Nanobody design against PqqD

The target is coenzyme PQQ synthesis protein D (PqqD) from Salinarimonas.

Target sequence: MTETARLVAASPSCVETAFGEGIVLLDLGDNTCFRLNAVSTIVWRALPQAGTGAVPVDDLVARVTDTFAVDEARCRADVERLVGLMAERGLVRVEETSTSAAEDAHAPAVAP

Starting nanobody, numbered sequentially along the chain: QVQLQESGGGLVQAGGSLRLSCAASGRTSSIILMGWFRQAPGKEREFVTAINVGDGTTNYADSVKGRFTISRDNAKNTAYLQMNSLKPEDTAVYYCAGVVEDEDSPWVGTLYWGQGTQVTVSS

A model of the two together, with the target as the first chain:
Amino acid sequence: MTETARLVAASPSCVETAFGEGIVLLDLGDNTCFRLNAVSTIVWRALPQAGTGAVPVDDLVARVTDTFAVDEARCRADVERLVGLMAERGLVRVEETSTSAAEDAHAPAVAP
Amino acid sequence: QVQLQESGGGLVQAGGSLRLSCAASGRTSSIILMGWFRQAPGKEREFVTAINVGDGTTNYADSVKGRFTISRDNAKNTAYLQMNSLKPEDTAVYYCAGVVEDEDSPWVGTLYWGQGTQVTVSS
């Protein structure tokens, strides 16, 4: 059984600045900006820089559920949508790998 | 659809002061941040400061904290950068920047630039 894992890393060209309870990311390479709310900022700050590693989406979901008491399935959907939007804008890089793993893809149980 | 016009650059001796202005025109109601970046010869453009148009919160690069102050006149859609205790290391082209929200996707915006104004600090 092969399971495909999605790994995410931050693009190196972004500058961030505080905005409300979150941040604004400024991509100086193409002059795009992306406003992140508090939840999205947690996801962004969990990302390694490209070339120093990448993390699976499950780790991003876990980071959010560690901080907020939210429904895991809803959180996963929102994180996946966010990662997709960031990838479309070149803010993150998403790689898929094939792994030999159990088919269980559950997120850790967390109570912050 | 937003234009940014800087003014106030020039030559000043170390320890001196300058005040930069950035007037925004066009579709200014969509601007959520205004600020400055700078670029010294042979270096990458770097963040200096920004102000949140809605709540007035400011952010500063560590290299300018305590010396530079950003402010905004909402009625004139103009941001100001007061630069005090200038050092030769502050010599750069200073670019006004504005972040404009996308009407259809408030998570996404566009970064607009002015044409830049030269600040030269002599020792």
């Amino acid at each position: 059984m092969t399971e495909t894992a999605r790994l995410v890393a931050a693009s190196p060209s972004c500058v961030e600045t505080a905005f409300g309870e979150g941040i604004v990311l400024l991509d100086l390479g193409d002059n795009t900006c992306f406003r992140l709310n508090a939840v999205s900022t947690i996801v962004w700050r969990a990302l390694p820089q490209a070339g120093t590693g990448a993390v699976p989406v499950d780790d991003l979901v876990a980071r959010v559920t560690d901080t907020f008491a939210v429904d895991e399935a809803r959180c996963r959907a929102d994180v996946e949508r966010l990662v997709g939007l960031m990838a479309e804008r070149g803010l993150v890089r998403v790689e898929e790998t094939s792994t030999s793993a159990a088919e269980d893809a559950h997120a850790p149980a967390v109570a912050p | 659809q937003v234009q940014l016009q800087e003014s106030g650059g020039g030559l000043v001796q170390a320890g001196g002061s300058l005040r930069l202005s950035c007037a925004a025109s066009g579709r200014t109601s969509s601007i959520i941040l205004m600020g400055w970046f700078r670029q010294a010869p042979g270096k990458e453009r770097e963040f200096v400061t920004a102000i949140n148009v809605g709540d007035g919160t400011t952010n500063y690069a560590d290299s300018v904290k305590g010396r530079f102050t950003i402010s905004r006149d909402n009625a004139k859609n103009t941001a100001y950068l007061q630069m005090n205790s200038l050092k030769p290391e502050d010599t750069a082209v200073y670019y006004c920047a504005g972040v404009v929200e996308d009407e259809d996707s408030p998570w996404v915006g566009t970064l607009y630039w002015g044409q830049g104004t030269q600040v030269t600090v002599s020792s």

All structures and binding changes described here are computed predictions, not laboratory measurements.

Round 1. Asn59→Asp, in the nanobody's CDR2, comes out ahead of the starting design in the prediction. Both side chains hydrogen-bond to target Thr17 and to the backbone of Ala18, and the charged carboxylate may simply be the better acceptor. Elsewhere, binder Phe47 gains contact with target Val15, while binder Trp107 loses target Leu85. This variant becomes the parent, the design on which further mutations are made.

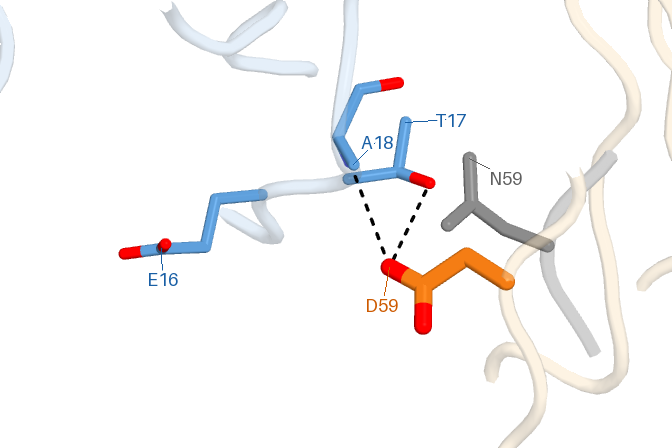
Asn59→Asp beside target Glu16, Thr17 and Ala18, with the old side chain in gray, the new one in orange and target residues in blue. Dashes in these pictures mark polar contacts in a single prediction; a bond that most other predictions lack is treated as absent in the text.

Round 2. Leu33→Asn, in CDR1, is predicted to be severely damaging. In the parent, this leucine rests against the ring of target Phe19, whereas the variant cannot be placed on the target with confidence. A polar amide is probably a poor substitute for a hydrocarbon side chain on this hydrophobic surface. Leu33 stays.

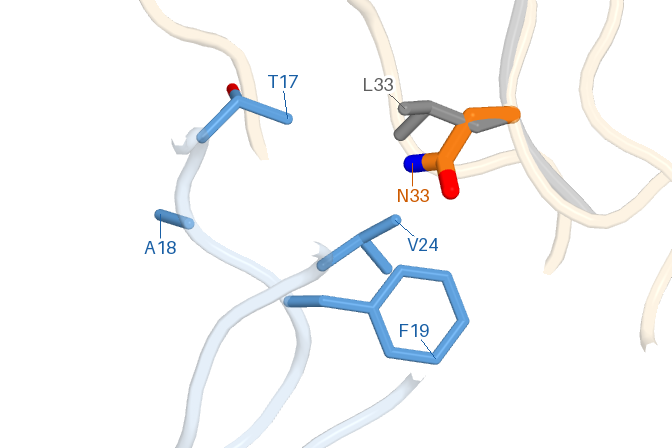
Leu33→Asn overlaid on the parent's pose, near target Thr17, Ala18, Phe19 and Val24.

Round 3. Pro106→Ala, in CDR3, is predicted to be harmless, with no gain either. Proline and alanine both only graze target Arg35, and the loop apparently does not depend on the rigidity of the proline ring. The parent is unchanged.

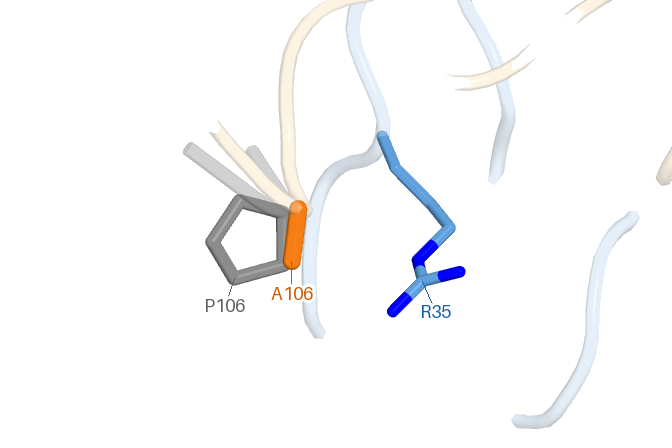
Pro106→Ala next to target Arg35.

Round 4. With Trp107→Asp/Leu111→Ile, both in CDR3, the modelled interface improves. Asp107 gives up the tryptophan's contact with target Leu82, but lies against target Arg35 in a salt bridge and retains the main-chain hydrogen bond to it. Ile111 keeps the backbone bond and side-chain contact with target Asn31, and trades Cys33 for Leu26 and Thr32. Either the charge pairing or the fit of the branched side chain could explain the gain. Both mutations are carried forward.

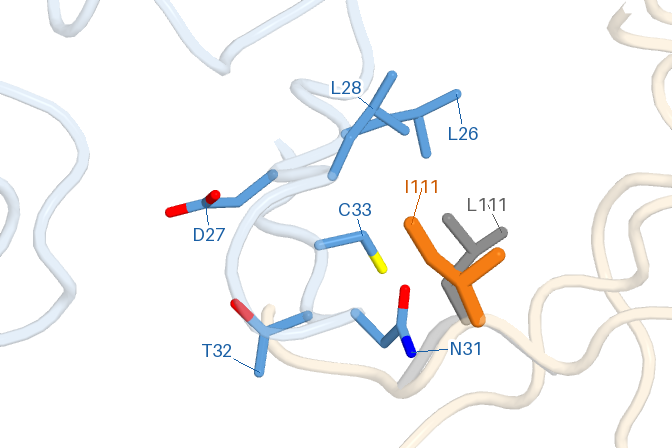
Leu111→Ile among target Leu26, Asn31, Thr32 and Cys33.

Round 5. Asp59→Asn/Val108→Arg/Thr110→Ser comes out level with the parent in the prediction. Asn59 keeps the hydrogen bonds to target Thr17 and Ala18. In CDR3, Arg108 lies against target Phe34 and Arg89 as valine did, now bringing like charges together, and Ser110 stays as peripheral as threonine. Binder Asp107 loses its salt bridge to target Arg35, while binder Leu33 and Val99 reach target Val24 and Leu26, respectively. Opposing effects may cancel, since the set reverses round 1. None of it is kept.

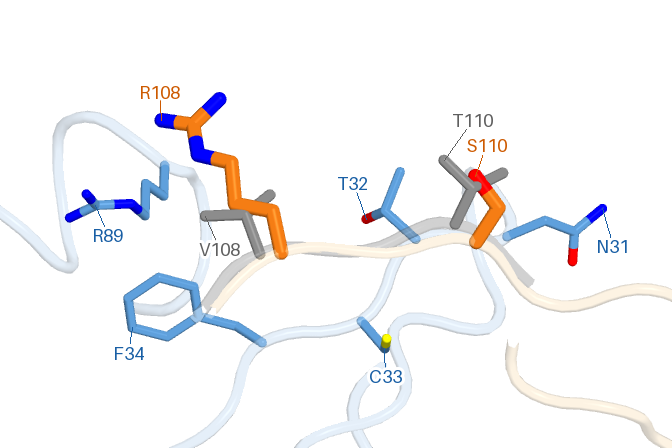
Val108→Arg and Thr110→Ser near target Asn31, Thr32, Cys33, Phe34 and Arg89.

Round 6. Thr110→Arg is predicted to be tolerated, without benefit. Threonine only brushes target Asn31, Thr32 and Cys33. Arginine extends this light contact to Asp30 but forms no salt bridge with it, so the side chain here seems to contribute little. The parent keeps Thr110.

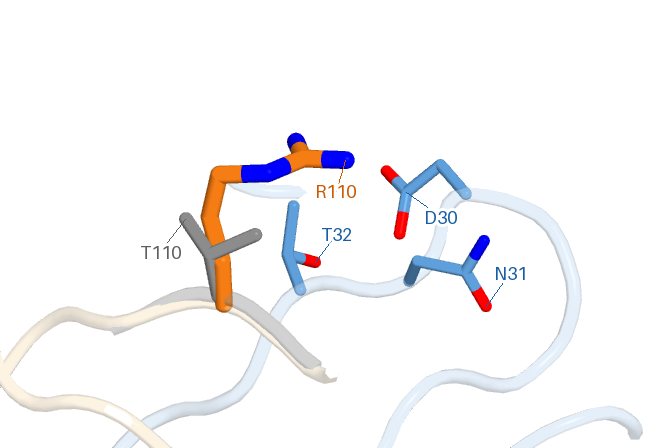
Thr110→Arg beside target Asp30, Asn31 and Thr32.

Round 7. The Gly109→Ser variant is expected to be a far weaker binder. The CDR3 glycine makes a main-chain hydrogen bond with Cys33 in a target strand, and with serine the model finds no reliable binding arrangement. There may be no room for a side chain this close to the strand, or the loop may need backbone angles that favor glycine. Gly109 is retained.

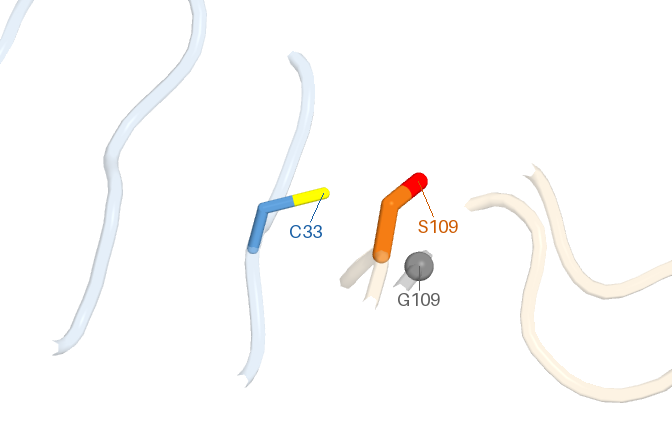
Gly109→Ser overlaid on the parent's pose, next to target Cys33.

Round 8. Leu33→Thr/Val99→Thr/Ile111→Val comes out behind in the prediction. The nanobody adopts a different pose, although its Thr33 still touches target Phe19. In CDR3, residue 99 moves from target Cys33 to Phe19 and Arg35. Residue 111 leaves target Leu26, Asn31 and Thr32 for Val24, Cys33 and Phe34, and its backbone bond switches from Asn31 to Cys33. Smaller or more polar side chains may anchor the loop less well, but the shift cannot be assigned to any one mutation. The parent stands.

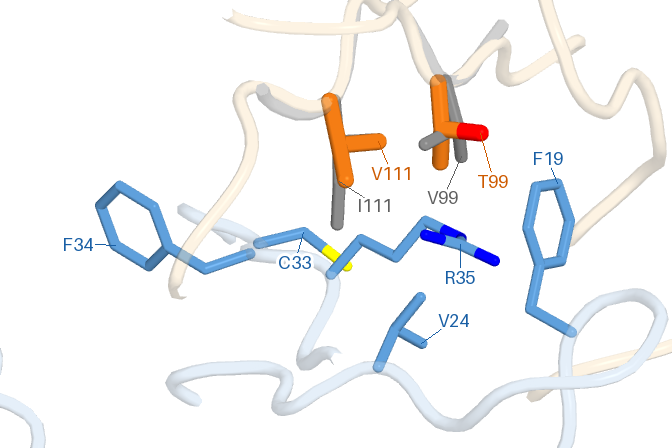
Ile111→Val and Val99→Thr with target Phe19, Val24, Cys33, Phe34 and Arg35, the parent superposed on the new pose.

Round 9. Ile32→Gly/Leu33→Phe is predicted to be very harmful. Both original CDR1 residues lean on target Phe19, and the variant has no dependable modelled placement. Glycine removes a hydrophobic side chain and loosens the backbone, while phenylalanine may be too bulky for the leucine's space. Either could be responsible, and both are discarded.

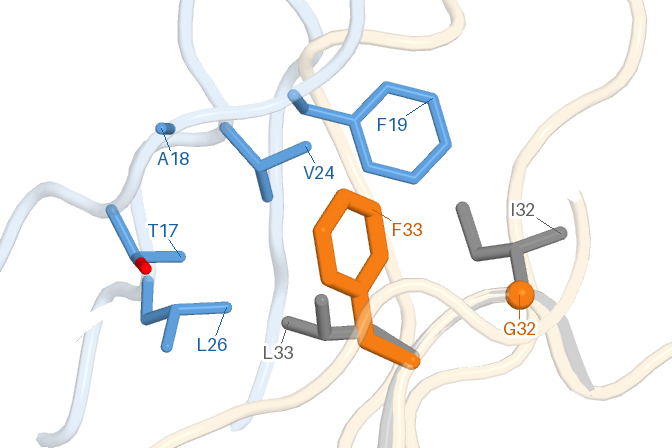
Leu33→Phe and Ile32→Gly overlaid on the parent's pose, near target Phe19, Val24 and Leu26.

Round 10. Val108→Arg on its own is predicted to be advantageous. The contacts do not readily explain this: arginine keeps valine's contact with target Phe34, but puts its charge near target Arg89, and binder Asp107 loses its salt bridge to target Arg35. A long, cationic side chain may suit the aromatic ring of Phe34. The result also suggests that the accompanying mutations in round 5 masked a gain. Arg108 joins the parent.

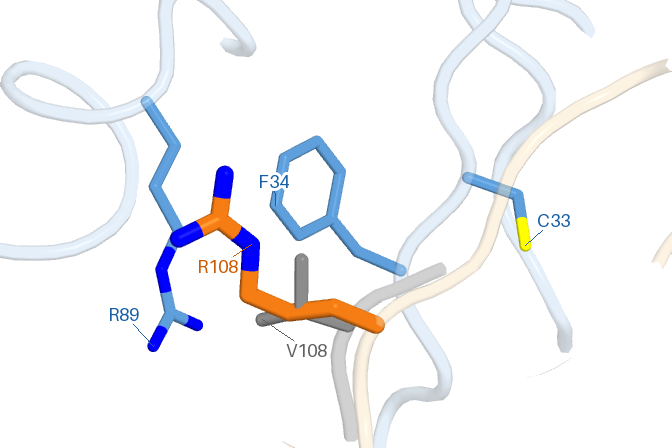
Val108→Arg beside target Cys33, Phe34 and Arg89.

Round 11. With Ile111→Val, the modelled interface deteriorates. Valine preserves the backbone bond to target Asn31 and the contacts with Leu26 and Asn31, but no longer touches Thr32. Binder Val99 picks up target Leu26, evidently without making up the difference. Isoleucine's extra carbon seems to help fill this site, so Ile111 remains.

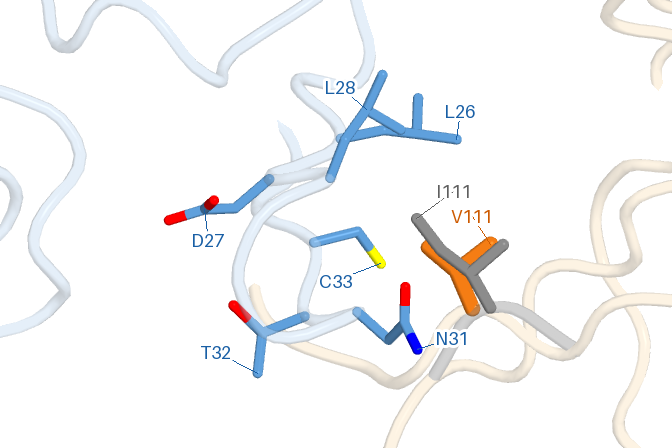
Ile111→Val among target Leu26, Asn31, Thr32 and Cys33.

Round 12. Ile32→Val/Pro106→Leu/Arg108→Phe falls far behind in the prediction. Binder Val32 still meets target Phe19, and Leu106 loses proline's faint contact with target Arg35. Phe108 lies against target Thr32, Phe34 and Arg89, so its contacts actually broaden. These changes do not account for so large a drop, and the cause cannot be separated among the mutations. The parent is kept.

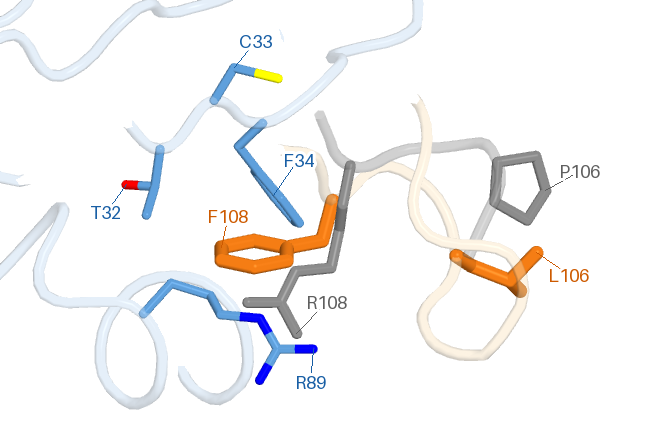
Arg108→Phe and Pro106→Leu, with target Thr32, Cys33, Phe34 and Arg89.

Round 13. The Asn52→Thr/Glu101→Trp/Asp107→Ser variant is expected to be a stronger binder. In CDR2, Thr52 keeps asparagine's contact with target Phe19 and adds a hydrogen bond to the backbone of Gly20. In CDR3, Trp101 replaces a salt bridge to target Arg35 with broad contact across Phe19, Cys33 and Arg35. Ser107 retains the main-chain bond to Arg35 but gives up the salt bridge that aspartate makes with target Arg89 in the parent. Binder Asp59 also settles against target Ala18. Added surface coverage and hydrogen bonding may outweigh the lost charge pairs, though no mutation is tested alone. The whole set passes into the parent.

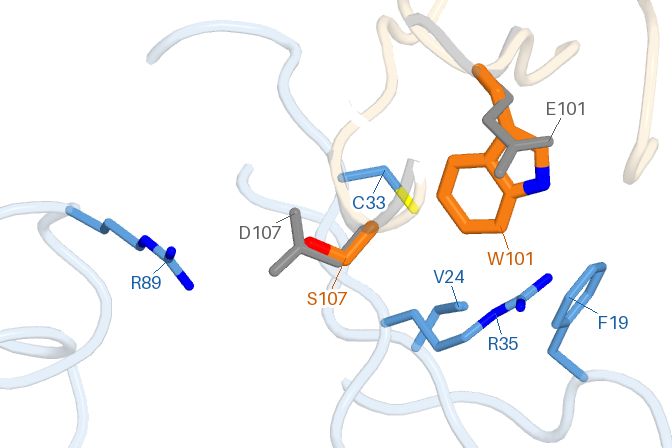
Asp107→Ser and Glu101→Trp near target Phe19, Val24, Cys33, Arg35 and Arg89.

Round 14. Arg108→Lys makes no appreciable difference to the modelled interface. Lysine rests on target Phe34 as arginine does, and binder Thr57 gains contact with target Gly20. This fits the idea that either long, positive side chain suits the ring. Arg108 stays in the parent.

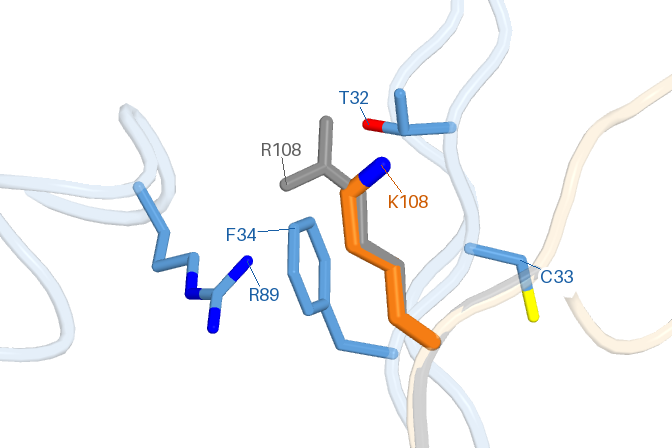
Arg108→Lys beside target Thr32, Cys33, Phe34 and Arg89.

Round 15. Val99→Thr/Arg108→Met/Ile111→Leu is predicted to be strongly damaging. Thr99 still touches target Cys33, now with a polar hydroxyl, and uncharged Met108 contacts target Phe34 and Arg89. Leu111 keeps target Leu26 and Asn31 but misses Thr32, as valine does in round 11. Binder Trp101 also loses target Phe19. New contacts from binder Ala50 and Asp59 to target Thr17, and a backbone bond from binder Pro106 to target Arg35, apparently do not compensate. Several small misfits may add up, and the set is dropped.

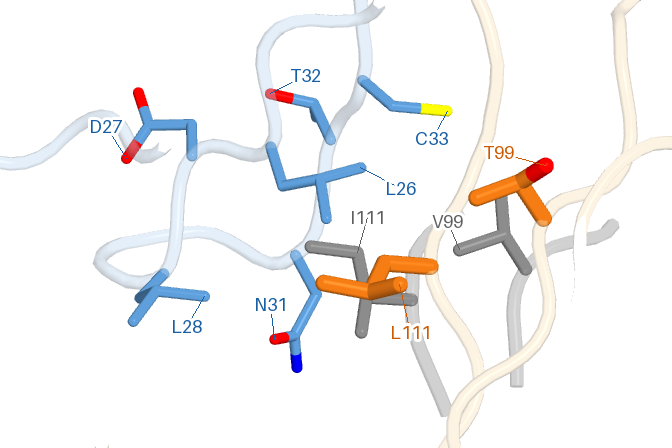
Ile111→Leu and Val99→Thr, with target Leu26, Asn31, Thr32 and Cys33.

Round 16. Asp59→Arg is predicted to be harmful. Arginine reaches target Glu16, forming a salt bridge and a hydrogen bond to its backbone, and still touches Thr17. However, it gives up aspartate's hydrogen bonds to Thr17 and the Ala18 backbone. Binder Thr52 gains a bond to that backbone and Trp101 reaches target Val24, yet a short acceptor at position 59 seems worth more than these additions. The parent retains Asp59.

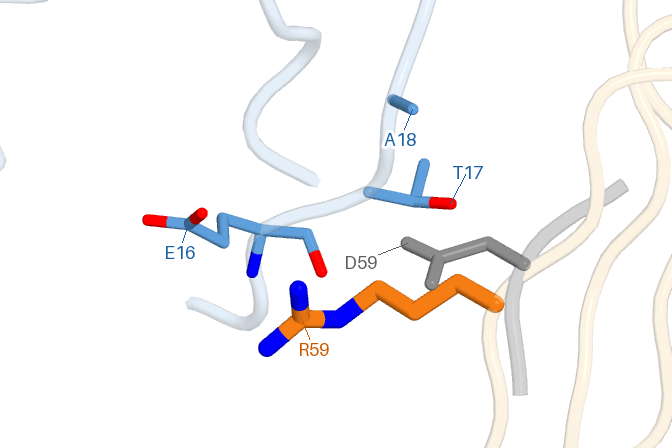
Asp59→Arg beside target Glu16, Thr17 and Ala18.

Round 17. With Asp59→Leu, the modelled interface deteriorates sharply. Leucine is close to aspartate in size, but its side chain cannot hydrogen-bond, and only a glancing contact with target Ala18 remains. The target's polar groups at Thr17 and Ala18 probably lose their partner with nothing gained in return. The mutation is not kept.

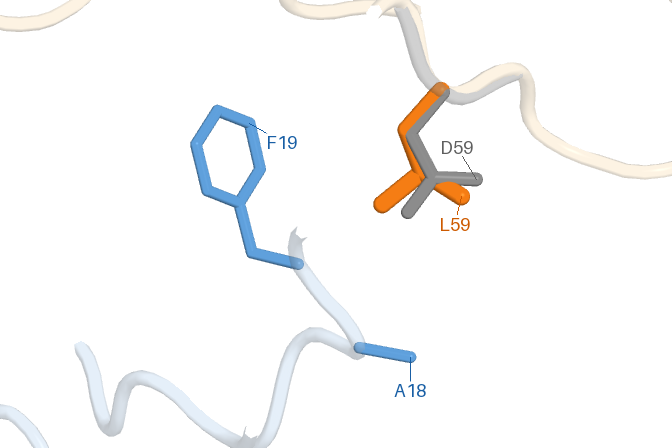
Asp59→Leu near target Ala18 and Phe19, the parent superposed on the new pose.

The best design overall is the one from round 13. It differs from the start by Asn52→Thr/Asn59→Asp/Glu101→Trp/Trp107→Ser/Val108→Arg/Leu111→Ile, has a confidently modelled interface, and is expected to be a much stronger binder than the starting nanobody.

Final sequence: QVQLQESGGGLVQAGGSLRLSCAASGRTSSIILMGWFRQAPGKEREFVTAITVGDGTTDYADSVKGRFTISRDNAKNTAYLQMNSLKPEDTAVYYCAGVVWDEDSPSRGTIYWGQGTQVTVSS

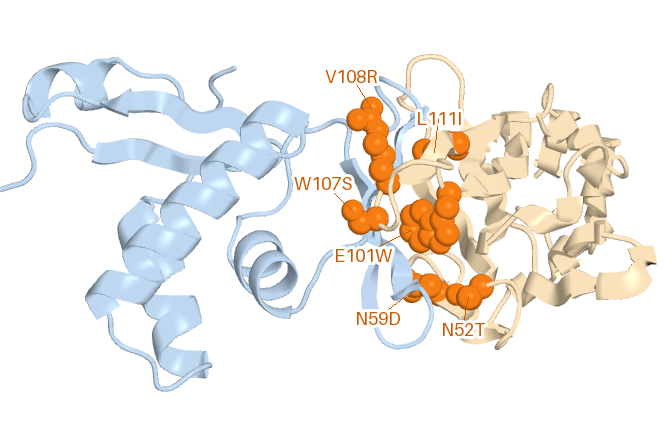
The final complex, with the target in pale blue, the nanobody in pale orange and the side chains that differ from the start as orange spheres.

The predictions favor a binder that pairs its CDR3 backbone with the target strand running from Asn31 to Arg35, through binder positions 111, 109 and 107. Position 109 should stay glycine. Isoleucine is preferred at 111, where it fits against target Leu26, Asn31 and Thr32, and arginine or lysine at 108, against target Phe34. Binder positions 106 and 110 are peripheral and accept alanine and arginine, respectively, without gain.

Around target Phe19, Leu26 and Cys33, the predictions favor hydrophobic cover from binder Ile32, Leu33, Val99 and Trp101, although only Leu33 is varied alone. Framework residues extend this surface, with Phe37 on target Leu26 and Leu28, Phe47 on Val15 and Thr17, and Trp113 on Leu28 while hydrogen-bonding to Asn31. The target's Thr17 and Ala18 call for a short hydrogen-bond acceptor at binder position 59, with aspartate the best of those tried, and binder Thr52 adds a bond to target Gly20.

The changes to avoid, according to the predictions, are a polar replacement for binder Leu33, a side chain at 109, a shorter one at 111, and a hydrophobic or long cationic residue at 59. Salt bridges are a poor guide on this surface: the best design has none, and the one gained with target Glu16 comes with weaker predicted binding.